Biochemist: Which surface of protein HRI1 does this antibody Fv cover? Both sequences are numbered sequentially along each chain.

Target: MSTPGKAHFKIPAIAGTDIWRKPSTLLGAKPTNVFNAPTACLGSKLLRNFRRARISFSLPPRSELNKYDQGGLLLSLKREGELKENSQWIKTGIEYYLDEPWVGTVCCDKWADWSIAPLGGEADSETEGPTATIEVERSDDELGKSLWIYLIKGDKRIPLREVNWIFAQDHEDVWLDVSAYTARPLAKEGKEKEELIVKFWDDEVVWGA

Starting design: VH: DVQLQESGPSLVKPSQTLSLTCSVTGDSIKGKQWSWIRKFPGNRLEYMGYVLSDEFSFYNPSLKSRISITRDTSKNQYYLDLNSVTTEDTATYYCANFDFEYWGQGTLVTVSA VL: DIVLTQSPATLSVTPGNSVSLSCRASQSLRNYLHWYQQKSHESPRLLIKAASQSVSGIPSRFSGSGSGTDFTLSINSVETEDFGMYFCQQDKTSLVTFGGGTKLEIK

Folding the sequences together gives this model.
């Protein structure tokens, strides 16, 4: 039954998992390049055929969240022979930061670039914490092709972010992996093995010709 | 009105592989988590694991590398393979959906020479 | 592994009386604890989810309480169809575990 609060699957993540790429500005430090978060593939086809993806998900109640706990939708470009640490990707969903859940998007062309907005919404329930429905969609307007990312609230699509570089490769044989993901970058002291479990439902990926 | 039904042999010899099928009707298995649970003589229940996709499964660590749970979306079926069985694997095997609201009827598998 | 300890192992009751079944967890679960009934020759049936939430189609005489490590399933005015096995189950972790069960039988 696909009613609110009935998950179709869940993805657990332990501490030390993330998807992030950042150059170092600290003396002697190496760049961060992490792509070890658990993912579940929702669909994988040629990039030029991608139209839209949508998913609903919930994190545990706020009292169970660590800084940077996150979950949502991941779009990853895949080329033959390309190492994962060099790939281009976009993640979008909920991320816990400053003791608040935010709806956020990280775009990684070469380096990760993070934007956040208030999630809003209801207080936690007994079984579920911060909840969102995210939709990403191919758009083509007078300025060209873009990916638009929306937060779905009832009948409304709230625009969150445009990503203008992803479809520049439409003429190439580049694959797009669309996945659900969960990540727990940090542990609380003494709780390094505790899992973050994100619940997902109503996933849909639409492809065209 | 999701329905699940286990099928497979009722008798397996020690050291062989126990293979079971769960047939699902009333819903597509694609994009959802599907589980195997077994009940030993004496009413002890053990969660065995689940499959979500060809590349995403979870297995009870106690079953280590003996277990494989796979699926075939074209047949709307998922499968349990348990290798190197012993008499201690004698149990009733159930398939179940994500939140365990829907269970198959169970199939008793006896492991004996 | 999270161990769930159910007590008593067997509970004899006269129909019409009320009973309580206990489930104790080796770690705090908050409310990630669920209750199932299994009658002879049947599959498990979900009775209570998230420690205390009712499930559609389950008689109101079944209720759950507790949080953290100590949980109780209560059956008000036991009926003859209620006899059988009762299990608690946790899903706070990806490795789901079950309690050892309580057999409810006629006195």
């Amino acid at each position: 039954m696909s009613t609110p609060g009935k998950a179709h699957f869940k993805i657990p993540a332990i501490a030390g998992t993330d998807i992030w790429r950042k150059p170092s500005t600290l003396l002697g430090a190496k760049p961060t390049n992490v792509f070890n978060a658990p993912t579940a593939c929702l669909g994988s086809k040629l990039l030029r055929n991608f139209r839209r993806a949508r998913i609903s998900f919930s994190l545990p109640p706020r009292s169970e969240l660590n800084k940077y706990d996150q979950g949502g939708l991941l779009l990853s470009l895949k080329r033959e022979g390309e190492l994962k640490e060099n790939s281009q990707w976009i993640k979008t969903g909920i991320e816990y930061y400053l003791d608040e859940p935010w709806v956020g998007t990280v775009c990684c062309d070469k380096w990760a670039d993070w934007s956040i907005a208030p999630l809003g919404g209801e207080a936690d329930s007994e079984t579920e914490g911060p909840t969102a429905t995210i939709e990403v969609e191919r758009s083509d307007d007078e300025l060209g092709k873009s990916l638009w990312i929306y937060l779905i609230k009832g009948d409304k699509r709230i625009p969150l972010r445009e990503v203008n570089w992803i479809f520049a490769q439409d003429h190439e044989d580049v694959w797009l992996d669309v996945s659900a993901y969960t990540a727990r970058p940090l542990a609380k002291e003494g709780k390094e093995k505790e899992e973050l479990i994100v619940k997902f439902w109503d996933d849909e990926v639409v492809w065209g010709a | 009105d999701v329905q699940l039904q286990e099928s497979g042999p009722s008798l397996v010899k020690p050291s062989q592989t126990l293979s079971l099928t769960c047939s699902v009707t009333g819903d597509s298995i694609k994009g959802k988590q599907w589980s195997w649970i077994r009940k030993f003589p004496g009413n002890r229940l053990e969660y065995m694991g689940y499959v979500l996709s060809d590349e995403f499964s979870f297995y009870n660590p106690s079953l280590k590398s003996r277990i494989s749970i796979t699926r075939d979306t074209s047949k709307n079926q998922y499968y349990l393979d348990l290798n190197s069985v012993t008499t201690e694997d004698t149990a009733t095997y159930y398939c179940a959906n994500f939140d365990f609201e829907y269970w198959g009827q169970g199939t008793l598998v006896t492991v004996s020479a | 592994d999270i161990v769930l300890t159910q007590s008593p192992a067997t509970l004899s009751v006269t129909p019409g009386n009320s009973v309580s079944l206990s489930c104790r967890a080796s770690q705090s679960l908050r409310n990630y604890l669920h209750w199932y009934q299994q009658k002879s020759h049947e599959s498990p049936r979900l009775l209570i989810k998230a420690a205390s939430q009712s499930v559609s189609g389950i008689p109101s005489r079944f209720s759950g309480s507790g949080s953290g490590t100590d949980f109780t399933l209560s059956i008000n005015s036991v009926e003859t169809e209620d006899f059988g096995m009762y299990f608690c189950q946790q899903d706070k972790t990806s490795l789901v575990t079950f309690g050892g069960g309580t057999k409810l039988e006629i006195k």

Structural biologist: Mainly the stretch from Ala7 to Pro12, with neighbouring Thr39 and Ala40. The light chain also reaches Glu64, Glu126 and Glu195. All structures here, and all gains, losses and ties, are computed rather than measured.

Biochemist: The first step is heavy-chain F98Y, where phenylalanine lies against the target from Ala7 to Lys10. What's the predicted effect on binding?

Structural biologist: Neutral, so the parent, our best design so far, stays. Tyrosine touches only Ala7 and His8, and its hydroxyl apparently adds nothing.

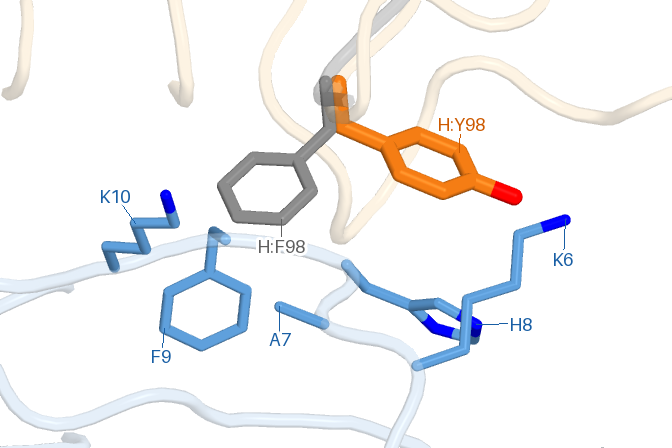
Heavy-chain F98Y beside target Ala7 to Lys10, with the old side chain gray, the new orange and the target blue. The close-ups each come from a single predicted structure, whose polar contacts are dashed; only those that persist from model to model count as bonds in the text.

Biochemist: Next comes heavy-chain G31N+E55D with light-chain Y32A+V96L. Gly31 grazes target His8, Phe9 and Asp203, Tyr32 hydrogen-bonds to Glu64, and the others lack steady contacts. Is predicted binding unchanged?

Structural biologist: No, it goes up, and this becomes the parent. Asn31 meets Leu42 and hydrogen-bonds to Asp203. Ala32 gives up Glu64, which gains a salt bridge from light-chain Lys92. Either new contact could help, but no replacement can take individual credit.

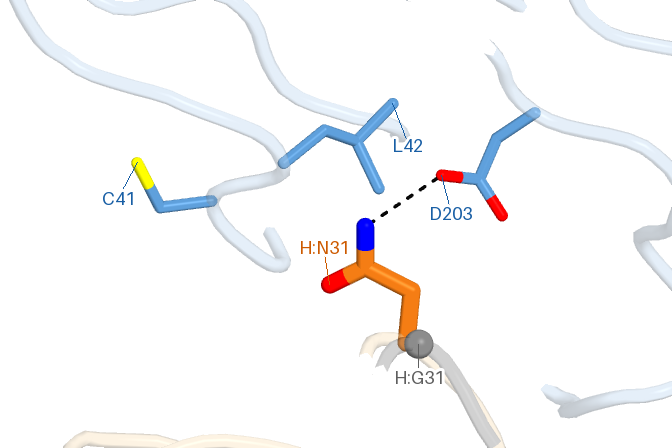
Heavy-chain G31N near target Cys41, Leu42 and Asp203.

Biochemist: Heavy-chain Gln33 pairs backbones with target His8, touches Phe9 and hydrogen-bonds to Lys10's backbone. What does Q33M do to modelled affinity?

Structural biologist: Lowers it. Methionine keeps the pairing and touches Phe9 and Lys10, but loses the Lys10 hydrogen bond, probably because it lacks a polar amide. Light-chain Ser94 also slips off Pro12.

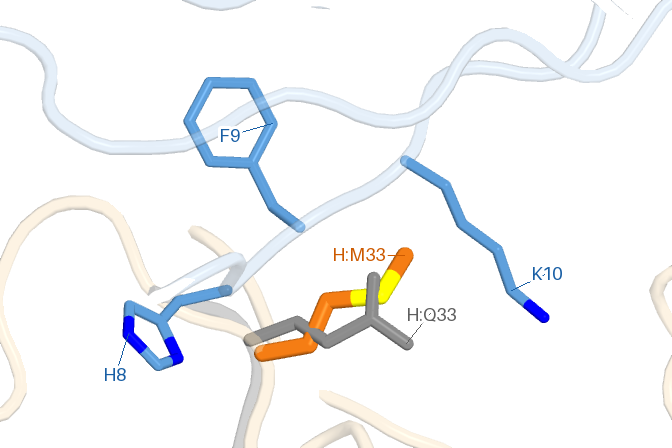
Heavy-chain Q33M with target His8, Phe9 and Lys10.

Biochemist: Take heavy-chain Q33L+F56Y+F98S with light-chain T93N. Besides Gln33's bonds, Phe56 covers target Ile11, Thr39 and Ala40, Phe98 now rests on Ala7 and His8, and Thr93 brushes Glu195 and Ile197. Is this predicted to bind worse than the parent?

Structural biologist: Yes, far worse. The antibody shifts: Leu33 lands on Pro12, Tyr56 bonds to the backbones of Pro12 and Ile14, and Ser98 has no steady partner. Changing several anchors together probably unseats it.

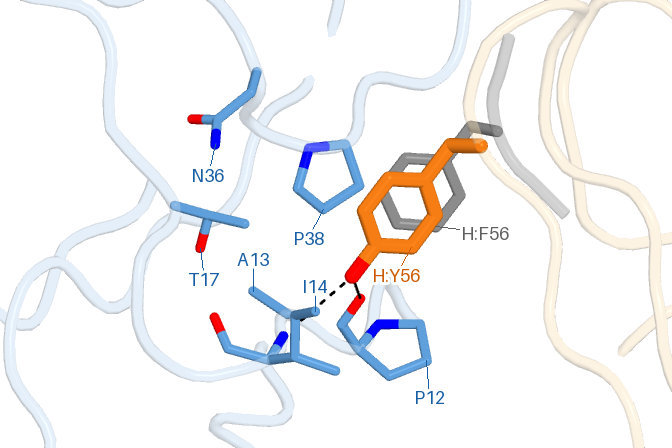
Heavy-chain F56Y near target Pro12, Ile14 and Pro38, with the old binder overlaid on the new placement.

Biochemist: Now heavy-chain L52W+S53I+F56W with light-chain R30Q. Leu52 touches target Phe9 and Ala40, Ser53 skims Cys41, Phe56 sits as before, and Arg30 meets Pro61 and salt-bridges Glu64. Is the modelled binder less effective?

Structural biologist: Yes, much less. No reliable placement emerges, so new contacts can't be read. The tryptophans may crowd the site, but that is a guess.

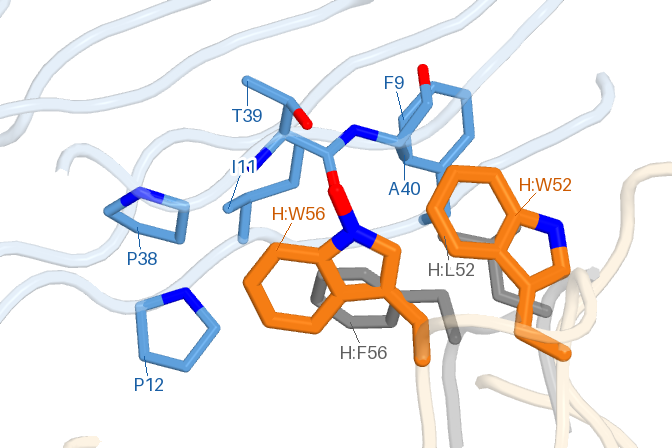
Heavy-chain F56W+L52W near target Phe9, Ile11, Thr39 and Ala40.

Biochemist: Light-chain K92V replaces the lysine bridging to target Glu64. Is that predicted to be favourable or unfavourable?

Structural biologist: Unfavourable. Valine only grazes Ile197. Short and uncharged, it cannot pair with the glutamate, which likely explains the loss.

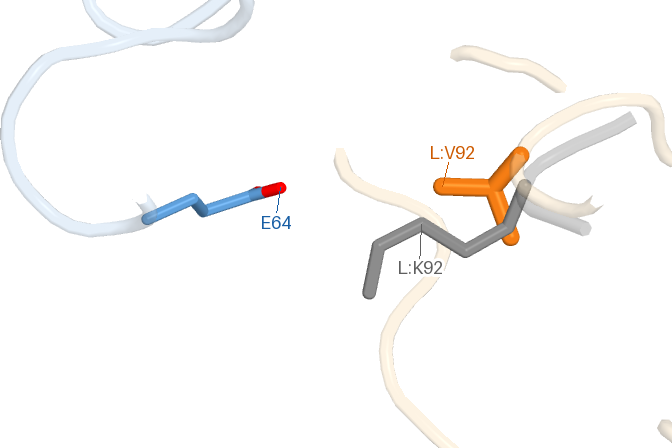
Light-chain K92V and target Glu64.

Biochemist: Light-chain Arg30 also bridges to Glu64 and touches Pro61. What's the computed effect of R30N?

Structural biologist: Neutral, and the parent stays. Asparagine bonds to the backbone of target Glu126, while heavy-chain Asn31 and Asp55 gain bonds to the Leu42 and Cys41 backbones. These may compensate, and Lys92 remains available to Glu64.

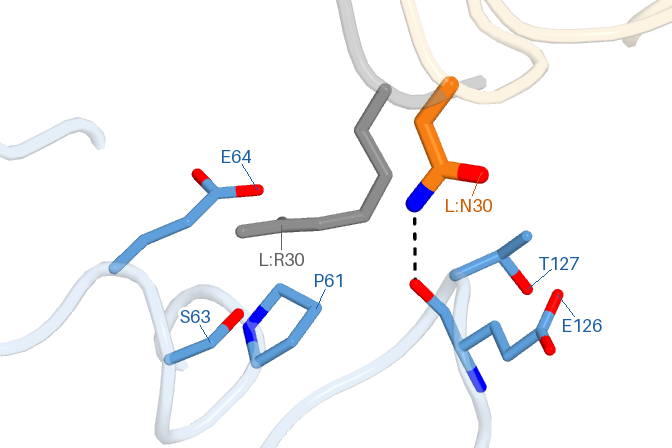
Light-chain R30N near target Pro61, Glu64 and Glu126.

Biochemist: Consider heavy-chain N31L+F56I with light-chain A50I+T93L. Asn31 bonds to target Asp203, Phe56 covers Ile11, Thr39 and Ala40, Ala50 has no steady partner, and Thr93 has only glancing contacts. Does predicted binding stay level?

Structural biologist: No, it drops sharply, and the antibody can't be placed with confidence. Losing both the amide and the ring is a plausible cause, though neither is isolated here.

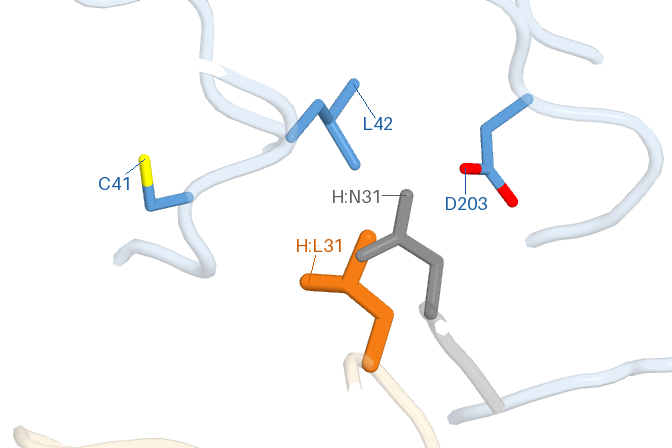
Heavy-chain N31L near target Cys41, Leu42 and Asp203.

Biochemist: Then heavy-chain S53T+F98Y with light-chain T93E+S94N. Ser53 and Thr93 sit at the fringe, Phe98 meets target Ala7 and His8, and Ser94 touches Pro12 and hydrogen-bonds to Glu195. What happens to modelled affinity?

Structural biologist: It holds steady, so the parent remains. Tyr98 keeps the ring's contacts, and Thr53 and Glu93 stay marginal. Asn94 retains Pro12 but loses Glu195, suggesting those bonds are dispensable in this combination.

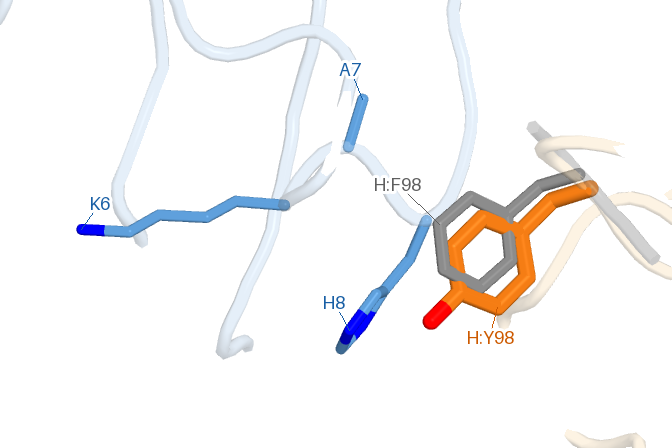
Heavy-chain F98Y beside target Ala7 and His8.

Biochemist: Heavy-chain F56L alone changes the ring over target Ile11, Thr39 and Ala40. Is it worse than the parent in the predictions?

Structural biologist: Yes, worse. Leucine reaches only Ile11, and heavy-chain Lys32 loses His8. Being hydrophobic seems insufficient without the ring's breadth.

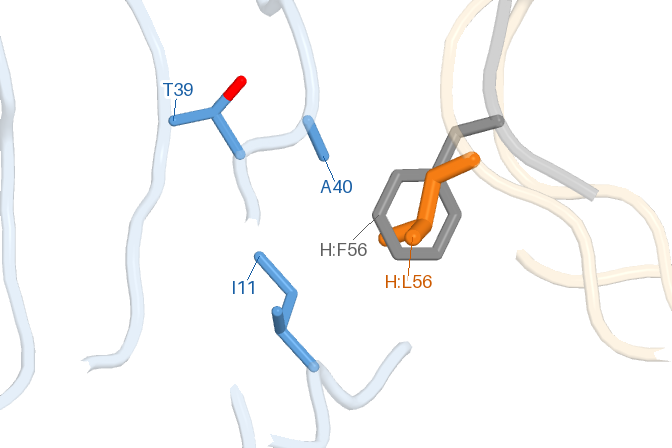
Heavy-chain F56L with target Ile11, Thr39 and Ala40.

Biochemist: Heavy-chain Q33D changes the glutamine lying along target His8 to Lys10. Is the binder expected to be less effective?

Structural biologist: Yes, by a wide margin. Aspartate keeps Phe9 and a bond to Lys10's backbone, but the pairing with His8 goes. Taken with methionine, this suggests the site needs both glutamine's length and its neutral amide.

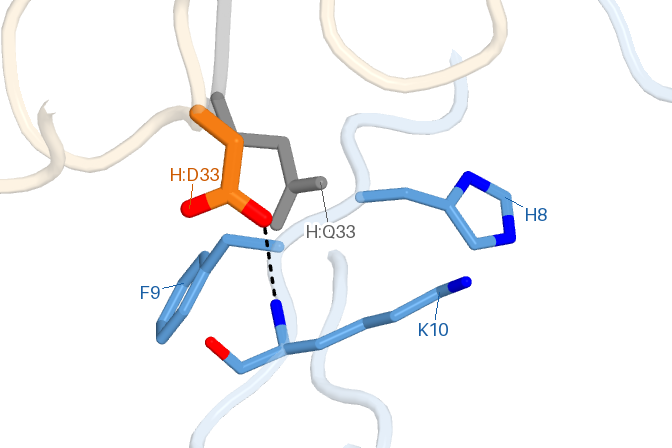
Heavy-chain Q33D with target His8, Phe9 and Lys10.

Biochemist: Heavy-chain F98S alone replaces the ring against target Ala7 and His8. Favourable or unfavourable for predicted binding?

Structural biologist: Unfavourable. Serine touches His8 and bonds to its backbone, but loses Ala7. Since tyrosine is tolerated, aromatic surface probably matters more than that bond.

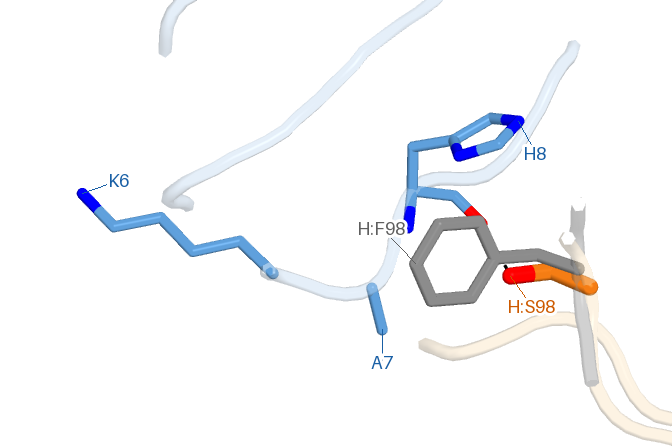
Heavy-chain F98S beside target Ala7 and His8.

Biochemist: Now heavy-chain N31L+D55E with light-chain R30G+T93G. Asn31 holds target Leu42 and Asp203, Arg30 holds Pro61 and Glu64, and Asp55 and Thr93 touch little or nothing. What's the predicted effect?

Structural biologist: Strongly negative. Leu31 contacts Phe9 and Leu42 but cannot bond to Asp203, and Gly30 and Glu55 have no steady partners. Losing polar contacts on both chains may be responsible.

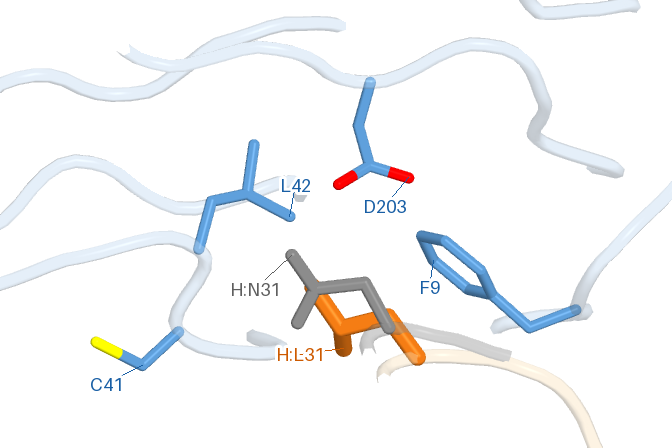
Heavy-chain N31L near target Phe9, Leu42 and Asp203.

Biochemist: Heavy-chain L52V shortens the side chain touching target Phe9 and Ala40. Does that leave computed binding unchanged?

Structural biologist: No, it rises, and this replacement is kept. Valine retains Phe9, while heavy-chain Asp55 takes over Ala40 and bonds to Cys41's backbone, and Asn31 bonds to Leu42's. The smaller residue may let the loops settle closer, though those bonds also appear with the neutral R30N, so they may not be the whole explanation.

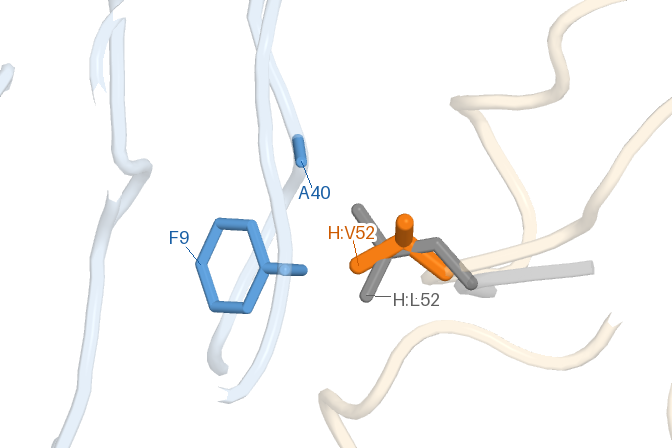
Heavy-chain L52V with target Phe9 and Ala40.

Biochemist: Which design comes out best overall?

Structural biologist: That one, carrying heavy-chain G31N+L52V+E55D and light-chain Y32A+V96L. It is predicted to bind far better than the start, with a confidently modelled interface.

Final design: VH: DVQLQESGPSLVKPSQTLSLTCSVTGDSIKNKQWSWIRKFPGNRLEYMGYVVSDDFSFYNPSLKSRISITRDTSKNQYYLDLNSVTTEDTATYYCANFDFEYWGQGTLVTVSA VL: DIVLTQSPATLSVTPGNSVSLSCRASQSLRNALHWYQQKSHESPRLLIKAASQSVSGIPSRFSGSGSGTDFTLSINSVETEDFGMYFCQQDKTSLLTFGGGTKLEIK

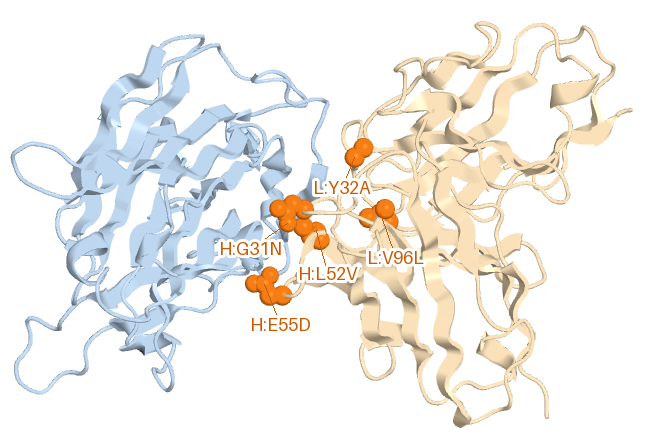
The final complex, with the target pale blue, the binder pale orange and side chains differing from the start as orange spheres.

Biochemist: So what does this target want from a binder?

Structural biologist: The predictions favour heavy-chain Gln33 along target His8 to Lys10, flanked by rings: phenylalanine at heavy-chain 56 over Ile11, Thr39 and Ala40, and phenylalanine or tyrosine at 98 against Ala7 and His8. Heavy-chain 52 does best with compact valine against Phe9. Asparagine at heavy-chain 31 appears to suit Asp203, though it is never changed alone.

Light-chain Lys92 is worth keeping for Glu64, although that bridge isn't evident in the final model, where light-chain Arg30 pairs with the glutamate. Light-chain Asp91 bridges to Lys10 but is untested. Light-chain 30 tolerates asparagine, and the fringe accepts some polar substitutions. The predictions argue against shrinking the rings, replacing Gln33, putting valine in place of Lys92, or changing several anchors at once.